The target is a bacterial phosphatase, or possibly one domain of it. The site of interest spans helices, strands and loops, and mixes aromatic and aliphatic side chains with polar and charged ones.

Target sequence: MIIKRKNVLDADPIPVDKALQLIDLLDEHQIHGLMYVDDAMLYERPTGHVVRTSRWAQTLPPEQRPTFTQVSSLAQAARGVNAVWEVCAYR

The binder is a 126-residue nanobody, with three variable loops, CDR1, CDR2 and CDR3, on a supporting framework.

Starting sequence: QVQLQESGGGLVQAGGSLRLSCAASGSISDIDAMGWYRQAPGKEREFVAGIDFLDITFYADSVKGRFTISRDNAKNTVYLQMNSLKPEDTAVYYCAVHEVVETDDSGDDYEDRIYWGQGTQVTVSS

Predicted starting complex, target first:
């Protein structure tokens, strides 16, 4: 598991093709994915740790708060973004 | 019952560094986030830095680039590395642990719980 800082200026983005391969792998094994793109955290299923982290994030000052956005498909979303910074598994 | 033990505070010259530690113990089932807040005399407690269970980090604008939060998953311990300290950073620093608990079996109702440490004094002299 890669530990990733939210300071995108200090990180190299993941190539979209690699991000798509990771997403396909998660789908094959029925593992939930969380994808950090541009300035948002994208997820497909509102369950488990995503719910808990999003509630905690709402306690932060607005300007430091990441946006959590549900999408129907991470693969589709990855094609429409400028940069993919991280792809994580969650339960 | 969660218990928090802070350490690492003290007196330091402006421009110096300190590293705070906070170890969580007790009945810890699901920690969603850990973090640091600070309170200067006569002021309200303010957020400094936080780290969630995915190790995603968050910082107040006043400390961004100077402070680094990290944690050791095996020890339930969070650290705050404070560099380039300024007199304005003088405060009591509090460790906090955030837990979100489902309040029914459907997963649709939640309760937020926050646990606070006793605080550690950081004093930055000019």
């Amino acid at each position: 598991m890669i530990i990733k800082r939210k300071n995108v200026l200090d990180a190299d983005p993941i190539p979209v093709d690699k991000a798509l391969q990771l997403i396909d792998l998660l789908d094959e094994h029925q593992i939930h994915g969380l994808m950090y793109v541009d300035d948002a955290m994208l997820y497909e299923r509102p369950t488990g740790h995503v719910v808990r982290t999003s509630r905690w994030a709402q306690t932060l000052p607005p300007e430091q708060r990441p946006t959590f956005t549900q999408v129907s498909s991470l693969a589709q979303a990855a094609r429409g973004v400028n940069a993919v910074w991280e792809v994580c598994a969650y339960r | 019952q969660v218990q928090l033990q802070e350490s690492g505070g003290g007196l330091v010259q402006a421009g110096g560094s300190l590293r705070l530690s906070c170890a969580a113990s007790g009945s810890i089932s699901d920690i969603d986030a850990m973090g640091w807040y600070r309170q200067a005399p006569g002021k309200e407690r303010e957020f400094v830095a936080g780290i969630d269970f995915l190790d995603i980090t968050f910082y107040a604008d006043s400390v961004k680039g100077r402070f680094t939060i990290s944690r050791d998953n095996a020890k339930n311990t969070v650290y705050l590395q404070m560099n380039s300290l300024k007199p304005e950073d003088t405060a009591v620093y509090y460790c906090a642990v955030h837990e979100v608990v489902e309040t029914d079996d459907s997963g649709d109702d939640y309760e937020d719980r926050i646990y606070w440490g006793q605080g550690t004094q950081v004093t930055v002299s000019s």

Residues are numbered sequentially along each chain, without an antibody numbering scheme. All structures and binding changes here are computed predictions, and none has been checked by measurement. Each round is compared with the parent sequence, the best design up to that point. The first parent has no reliably modelled position on the target.

## Round 1: G50->F

Does G50->F, in the binder's CDR2, improve predicted binding? No, it is a regression. Phenylalanine puts a bulky ring where glycine has no side chain and restricts the backbone. Neither version docks convincingly, however, so contacts cannot explain the loss.

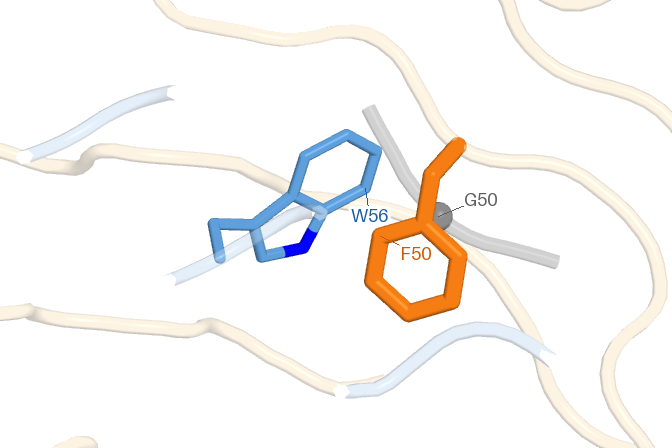
G50->F near target W56, with the old residue in gray, the new side chain in orange and the target in blue. Only one of the repeated predictions is pictured each time, with dashes for its possible hydrogen bonds; only those that persist from model to model count as bonds in the text.

## Round 2: I56->F

What is the net effect of I56->F, also in CDR2? Essentially none is predicted. The new ring rests against target M41, a reasonable hydrophobic pairing, but a plausible contact need not bring an advantage. The parent sequence stays.

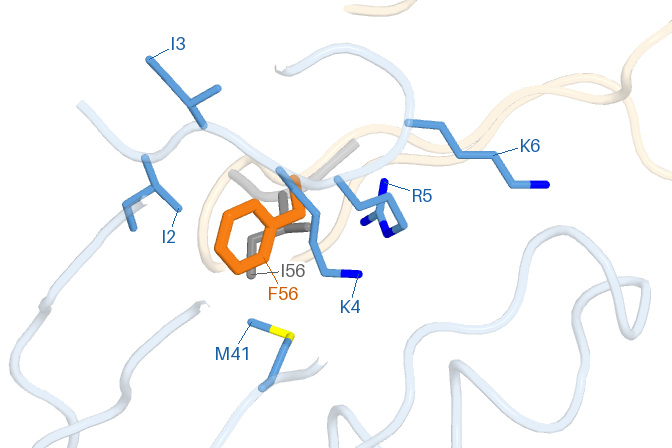
I56->F with target K4, R5, K6 and M41.

## Round 3: D30->S

Is it true that D30->S in CDR1 leaves predicted binding unaffected? Yes, essentially. Trading a negative charge for a small hydroxyl leaves the binder's placement uncertain, and the substitution is not kept.

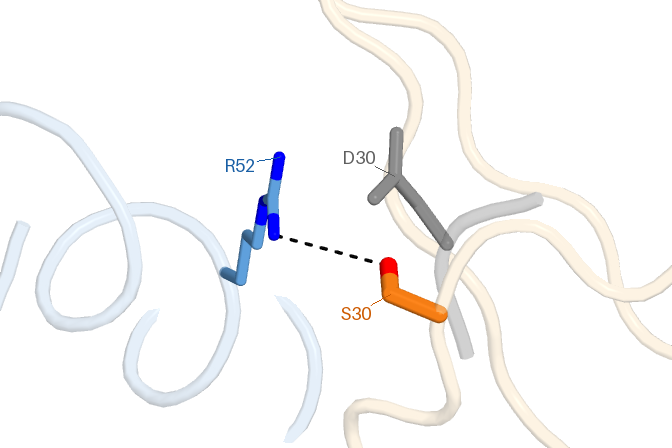
D30->S with target R52.

## Round 4: I56->D

How does predicted affinity change with I56->D? It falls. Aspartate is costlier to take out of water than isoleucine or phenylalanine, which may matter here, though there is no dependable pose to check that against.

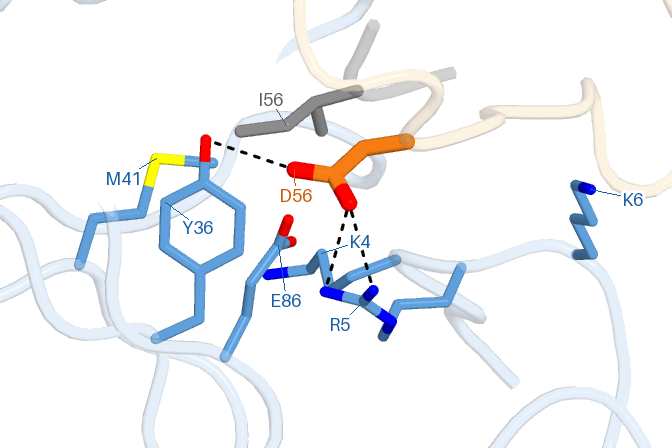
I56->D with target R5, Y36, M41 and E86.

## Round 5: F58->E and Y110->P

Could F58->E in CDR2, together with Y110->P in CDR3, boost affinity? No, the pair is predicted to reduce it. Two aromatic rings give way to a charge and a backbone constraint. With no credible docking and two simultaneous changes, the cause remains open.

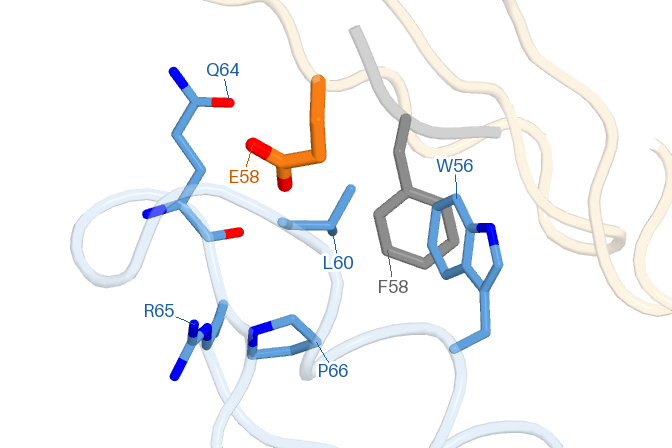
F58->E with target W56, L60 and P66.

## Round 6: F53->I and I56->F

Does combining F53->I and I56->F in CDR2 improve predicted binding? Yes, it is an improvement. The binder now takes a defined position, with its I53 against target H49 and its F56 against target R5, L34 and M41. Leucine and methionine are natural nonpolar partners for a phenyl ring.

Since I56->F alone makes little difference, F53->I evidently helps in its presence, but whether it would help alone is untested. This variant becomes the parent sequence.

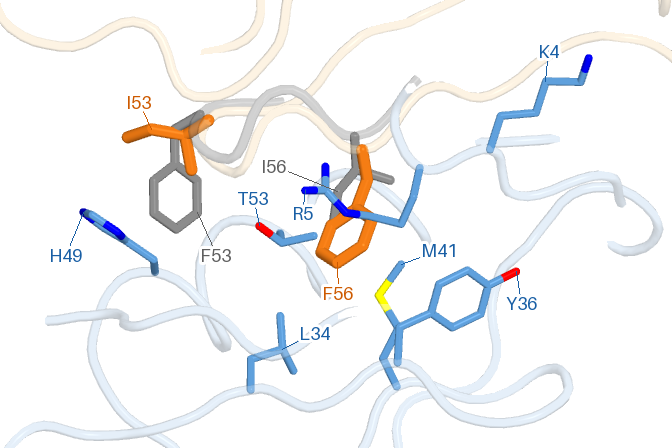
F53->I and I56->F with target R5, L34, M41 and H49.

## Round 7: L54->D

What is the net effect of L54->D in CDR2? A net loss in predicted binding. The parent's L54 leans on target H49, whereas the variant has no trustworthy placement. With the loop as it stands, a new charge perhaps fails to repay the lost packing.

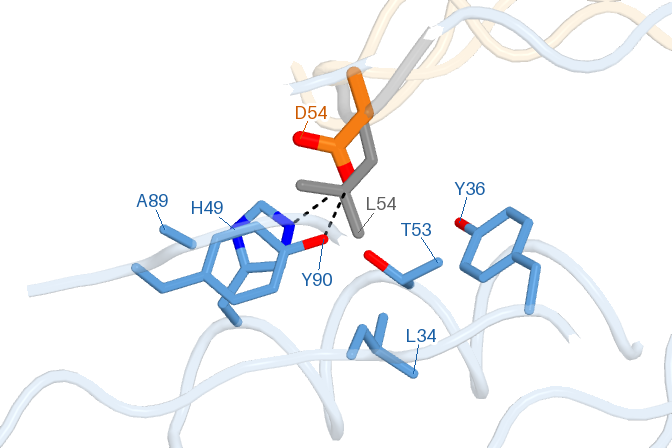
L54->D with target Y36, H49 and Y90.

## Round 8: L54->Y

Would L54->Y leave binding unaffected? No, it is expected to drop. Leucine's contact with target H49 again gives way to an uncertain pose. Tyrosine offers ample nonpolar surface, so its larger, flatter shape may be the difficulty.

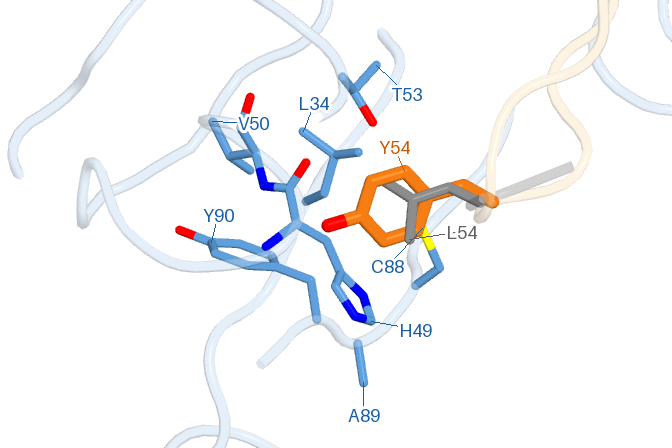
L54->Y laid onto the parent's pose, with target L34, H49 and Y90.

## Round 9: D32->L and Y110->M

What happens to predicted affinity with D32->L in CDR1 and Y110->M in CDR3? It falls steeply. In the parent, binder D32 forms a salt bridge with target R52, and binder Y110 lies against target V51 and R55. Leucine cannot pair with a charge, methionine lacks the broad ring, and the variant no longer docks reliably. Either substitution, or both, could be responsible.

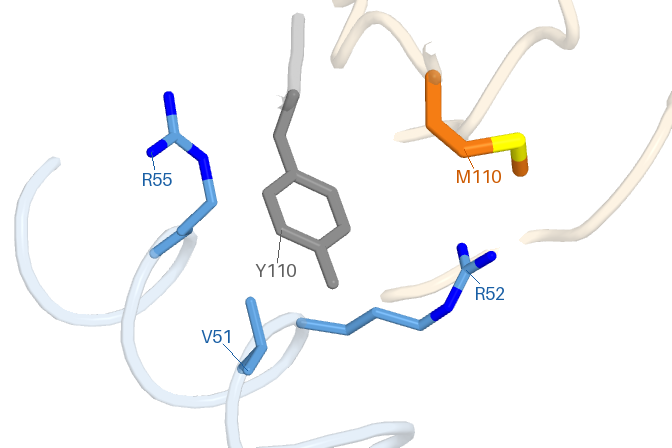
Y110->M laid onto the parent's pose, with target V51, R52 and R55.

## Round 10: L54->Y and V100->W

Could L54->Y strengthen binding if joined by V100->W in CDR3? No, predicted binding is much weaker. The parent's V100 nestles against target R52 and R55, with a backbone hydrogen bond to R52. The variant lacks a clear pose. Its loss exceeds that of L54->Y alone, suggesting that tryptophan is too bulky for valine's place.

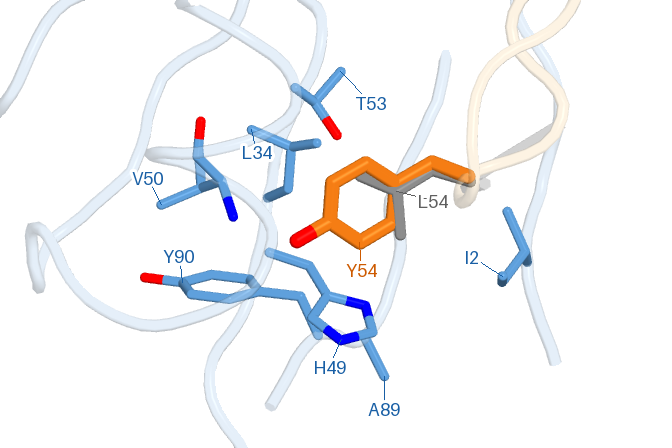
L54->Y in the double variant, with target L34, H49 and Y90.

## Round 11: D52->N

Is D52->N in CDR2 an improvement? No, it is a predicted regression. Binder D52 sits against target T53 and W56, and with asparagine the docking becomes doubtful. The two side chains are nearly the same size, which points to charge or hydrogen bonding in this version of the loop.

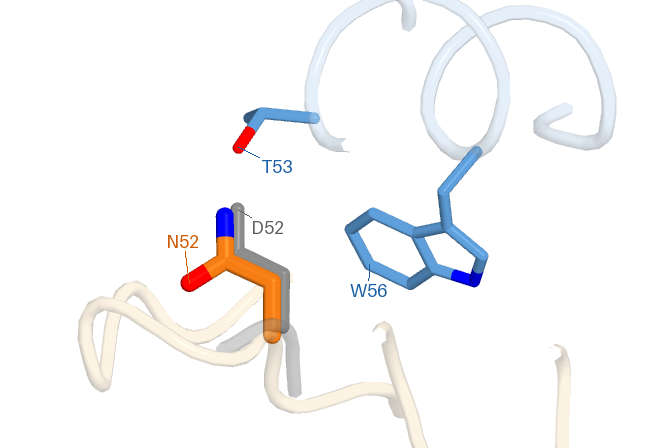
D52->N with target T53 and W56.

## Round 12: D52->F

What is the net effect of D52->F? A large loss in predicted binding. A phenyl ring might seem a good partner for target W56, yet no convincing complex emerges. The space that aspartate occupies beside target T53 and W56 probably suits a small polar group better.

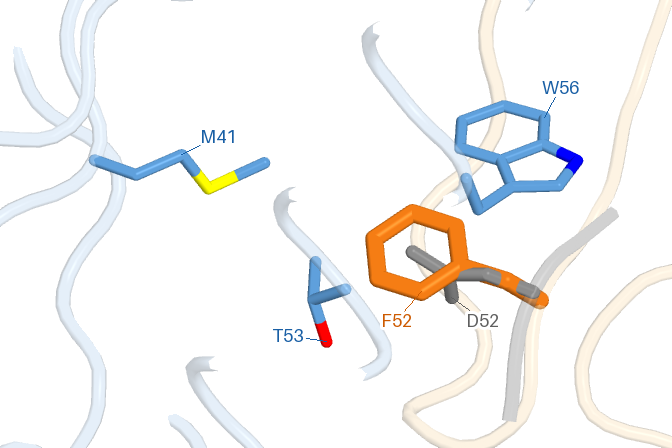
D52->F with target M41, T53 and W56.

## Round 13: I53->R

Is it true that I53->R in CDR2 makes no difference? No, predicted binding drops. Isoleucine touches target H49 in the parent, while the arginine variant cannot be placed with confidence. A long, charged side chain may fit here less easily than a compact, nonpolar one.

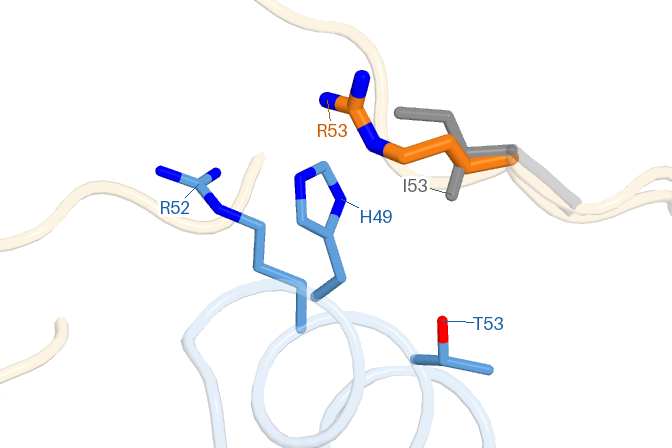
I53->R with target H49, R52 and T53.

## Round 14: D32->Y

How does predicted affinity respond to D32->Y in CDR1? It falls sharply. Tyrosine cannot reproduce aspartate's salt bridge with target R52, and the pose becomes unreliable. Both variants that remove this acid fare very poorly, and this one changes nothing else, so the charge pair looks important.

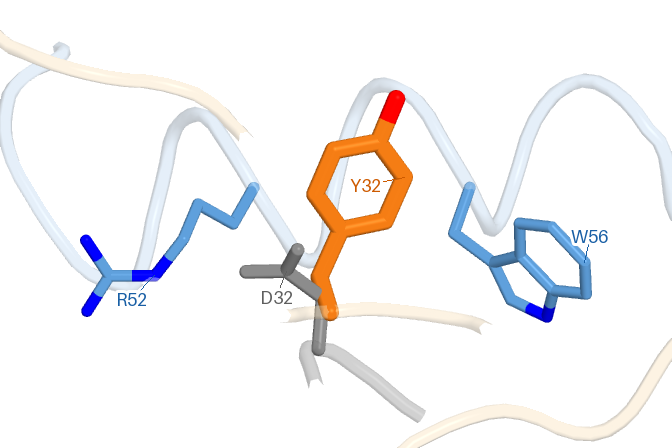
D32->Y with target R52 and W56.

## Round 15: D52->N and L54->D

Could D52->N and L54->D together boost affinity? Yes, the predicted gain is large. The binder shifts on the target. Its N52 keeps the contact with target W56 and adds a hydrogen bond to target Y36. Where binder L54 simply touches target H49, D54 hydrogen-bonds to target Y36, H49 and Y90 and fits against Y36, H49 and C88. Binder I53 gains a backbone hydrogen bond to target Y90, and binder F56 exchanges target L34 for W85.

Each substitution loses on its own, so the gain belongs to the pair. Together they move a negative charge two positions along CDR2, whereas separately they remove it or add a second. Plausibly, the loop does best with one acid across these two positions, placed where several target donors can reach it. Both enter the parent sequence.

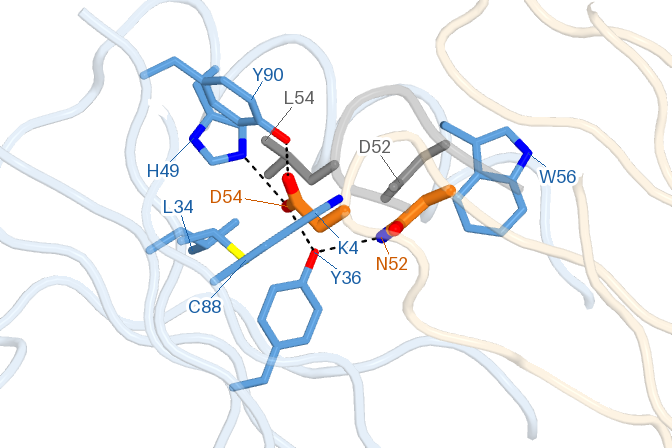
D52->N and L54->D with target Y36, H49, W56, C88 and Y90.

## Round 16: H98->F

Does H98->F in CDR3 improve predicted binding? Yes, it does. Histidine touches only target W56, while phenylalanine also reaches target R55 and T59. The larger, less polar ring seems to cover this helical surface better. Elsewhere, the binder's framework residue D61 gains a hydrogen bond to target Q64. The substitution is carried forward.

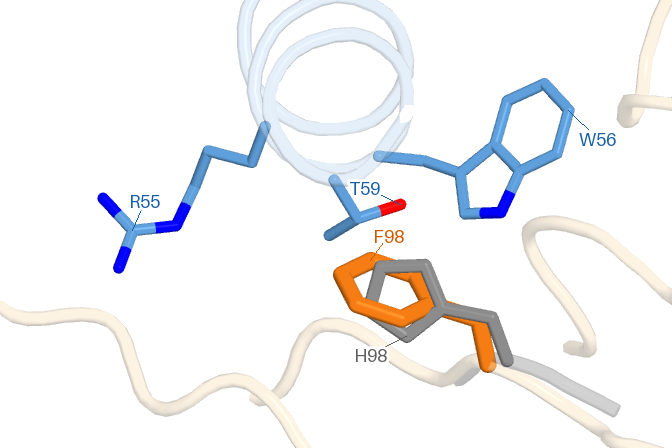
H98->F with target R55, W56 and T59.

## Round 17: F98->Y

What is the net effect of F98->Y? Predicted binding holds about level. Tyrosine meets the same target residues, R55, W56 and T59, so the ring appears to do the work and the hydroxyl to add little. The parent sequence keeps F98.

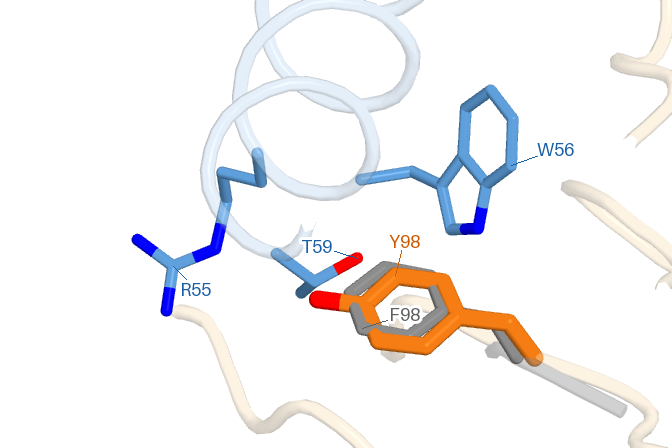
F98->Y with target R55, W56 and T59.

## Round 18: F98->M

Would F98->M leave binding unaffected? No, a large drop is predicted. Methionine still reaches target W56 and T59 but loses R55. Hydrophobicity alone seems insufficient, as a flexible chain lacks the flat face of a six-membered ring. F98 stays.

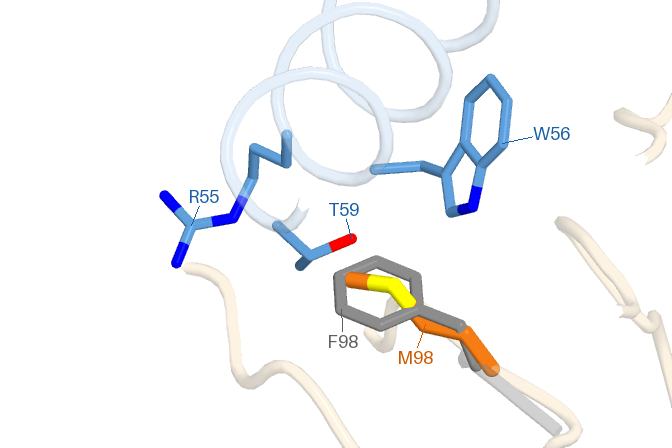
F98->M with target R55, W56 and T59.

## What this target wants

The best design is that of round 16, carrying D52->N, F53->I, L54->D, I56->F and H98->F. It is predicted to bind far better than the start, although confidence in its modelled interface is only moderate.

Final sequence: QVQLQESGGGLVQAGGSLRLSCAASGSISDIDAMGWYRQAPGKEREFVAGINIDDFTFYADSVKGRFTISRDNAKNTVYLQMNSLKPEDTAVYYCAVFEVVETDDSGDDYEDRIYWGQGTQVTVSS

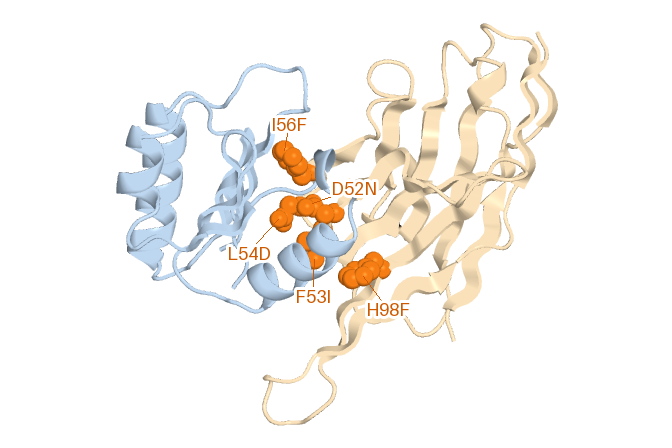
The whole final complex, with the target in pale blue, the binder in pale orange and side chains that differ from the start as orange spheres.

Along the target's helical surface, the predictions favor an acid at binder position 32 to pair with target R52, and phenylalanine or tyrosine at 98 to cover target R55, W56 and T59. A compact side chain seems preferable at 100, beside the two target arginines. Binder Y110 adds packing on target V51 and R55, and binder D112 forms a salt bridge with that same arginine, though neither is tested alone.

In CDR2, the predictions favor N52 and D54 as a pair, with the acid hydrogen-bonded to target Y36, H49 and Y90 despite the like charge of target E86 nearby. They also favor the nonpolar combination of I53 and F56, whose ring ends up against target Y36 and W85. Binder F47 and F58 cover the target loop around L60, but their individual worth is unknown.

The predictions argue against removing the acid at binder position 32, placing bulky rings at 50, 52, 54 or 100, and using arginine at 53, aspartate at 56 or methionine at 98. Each of these results comes from a particular parent sequence, and neighboring substitutions that lower predicted binding separately can raise it together.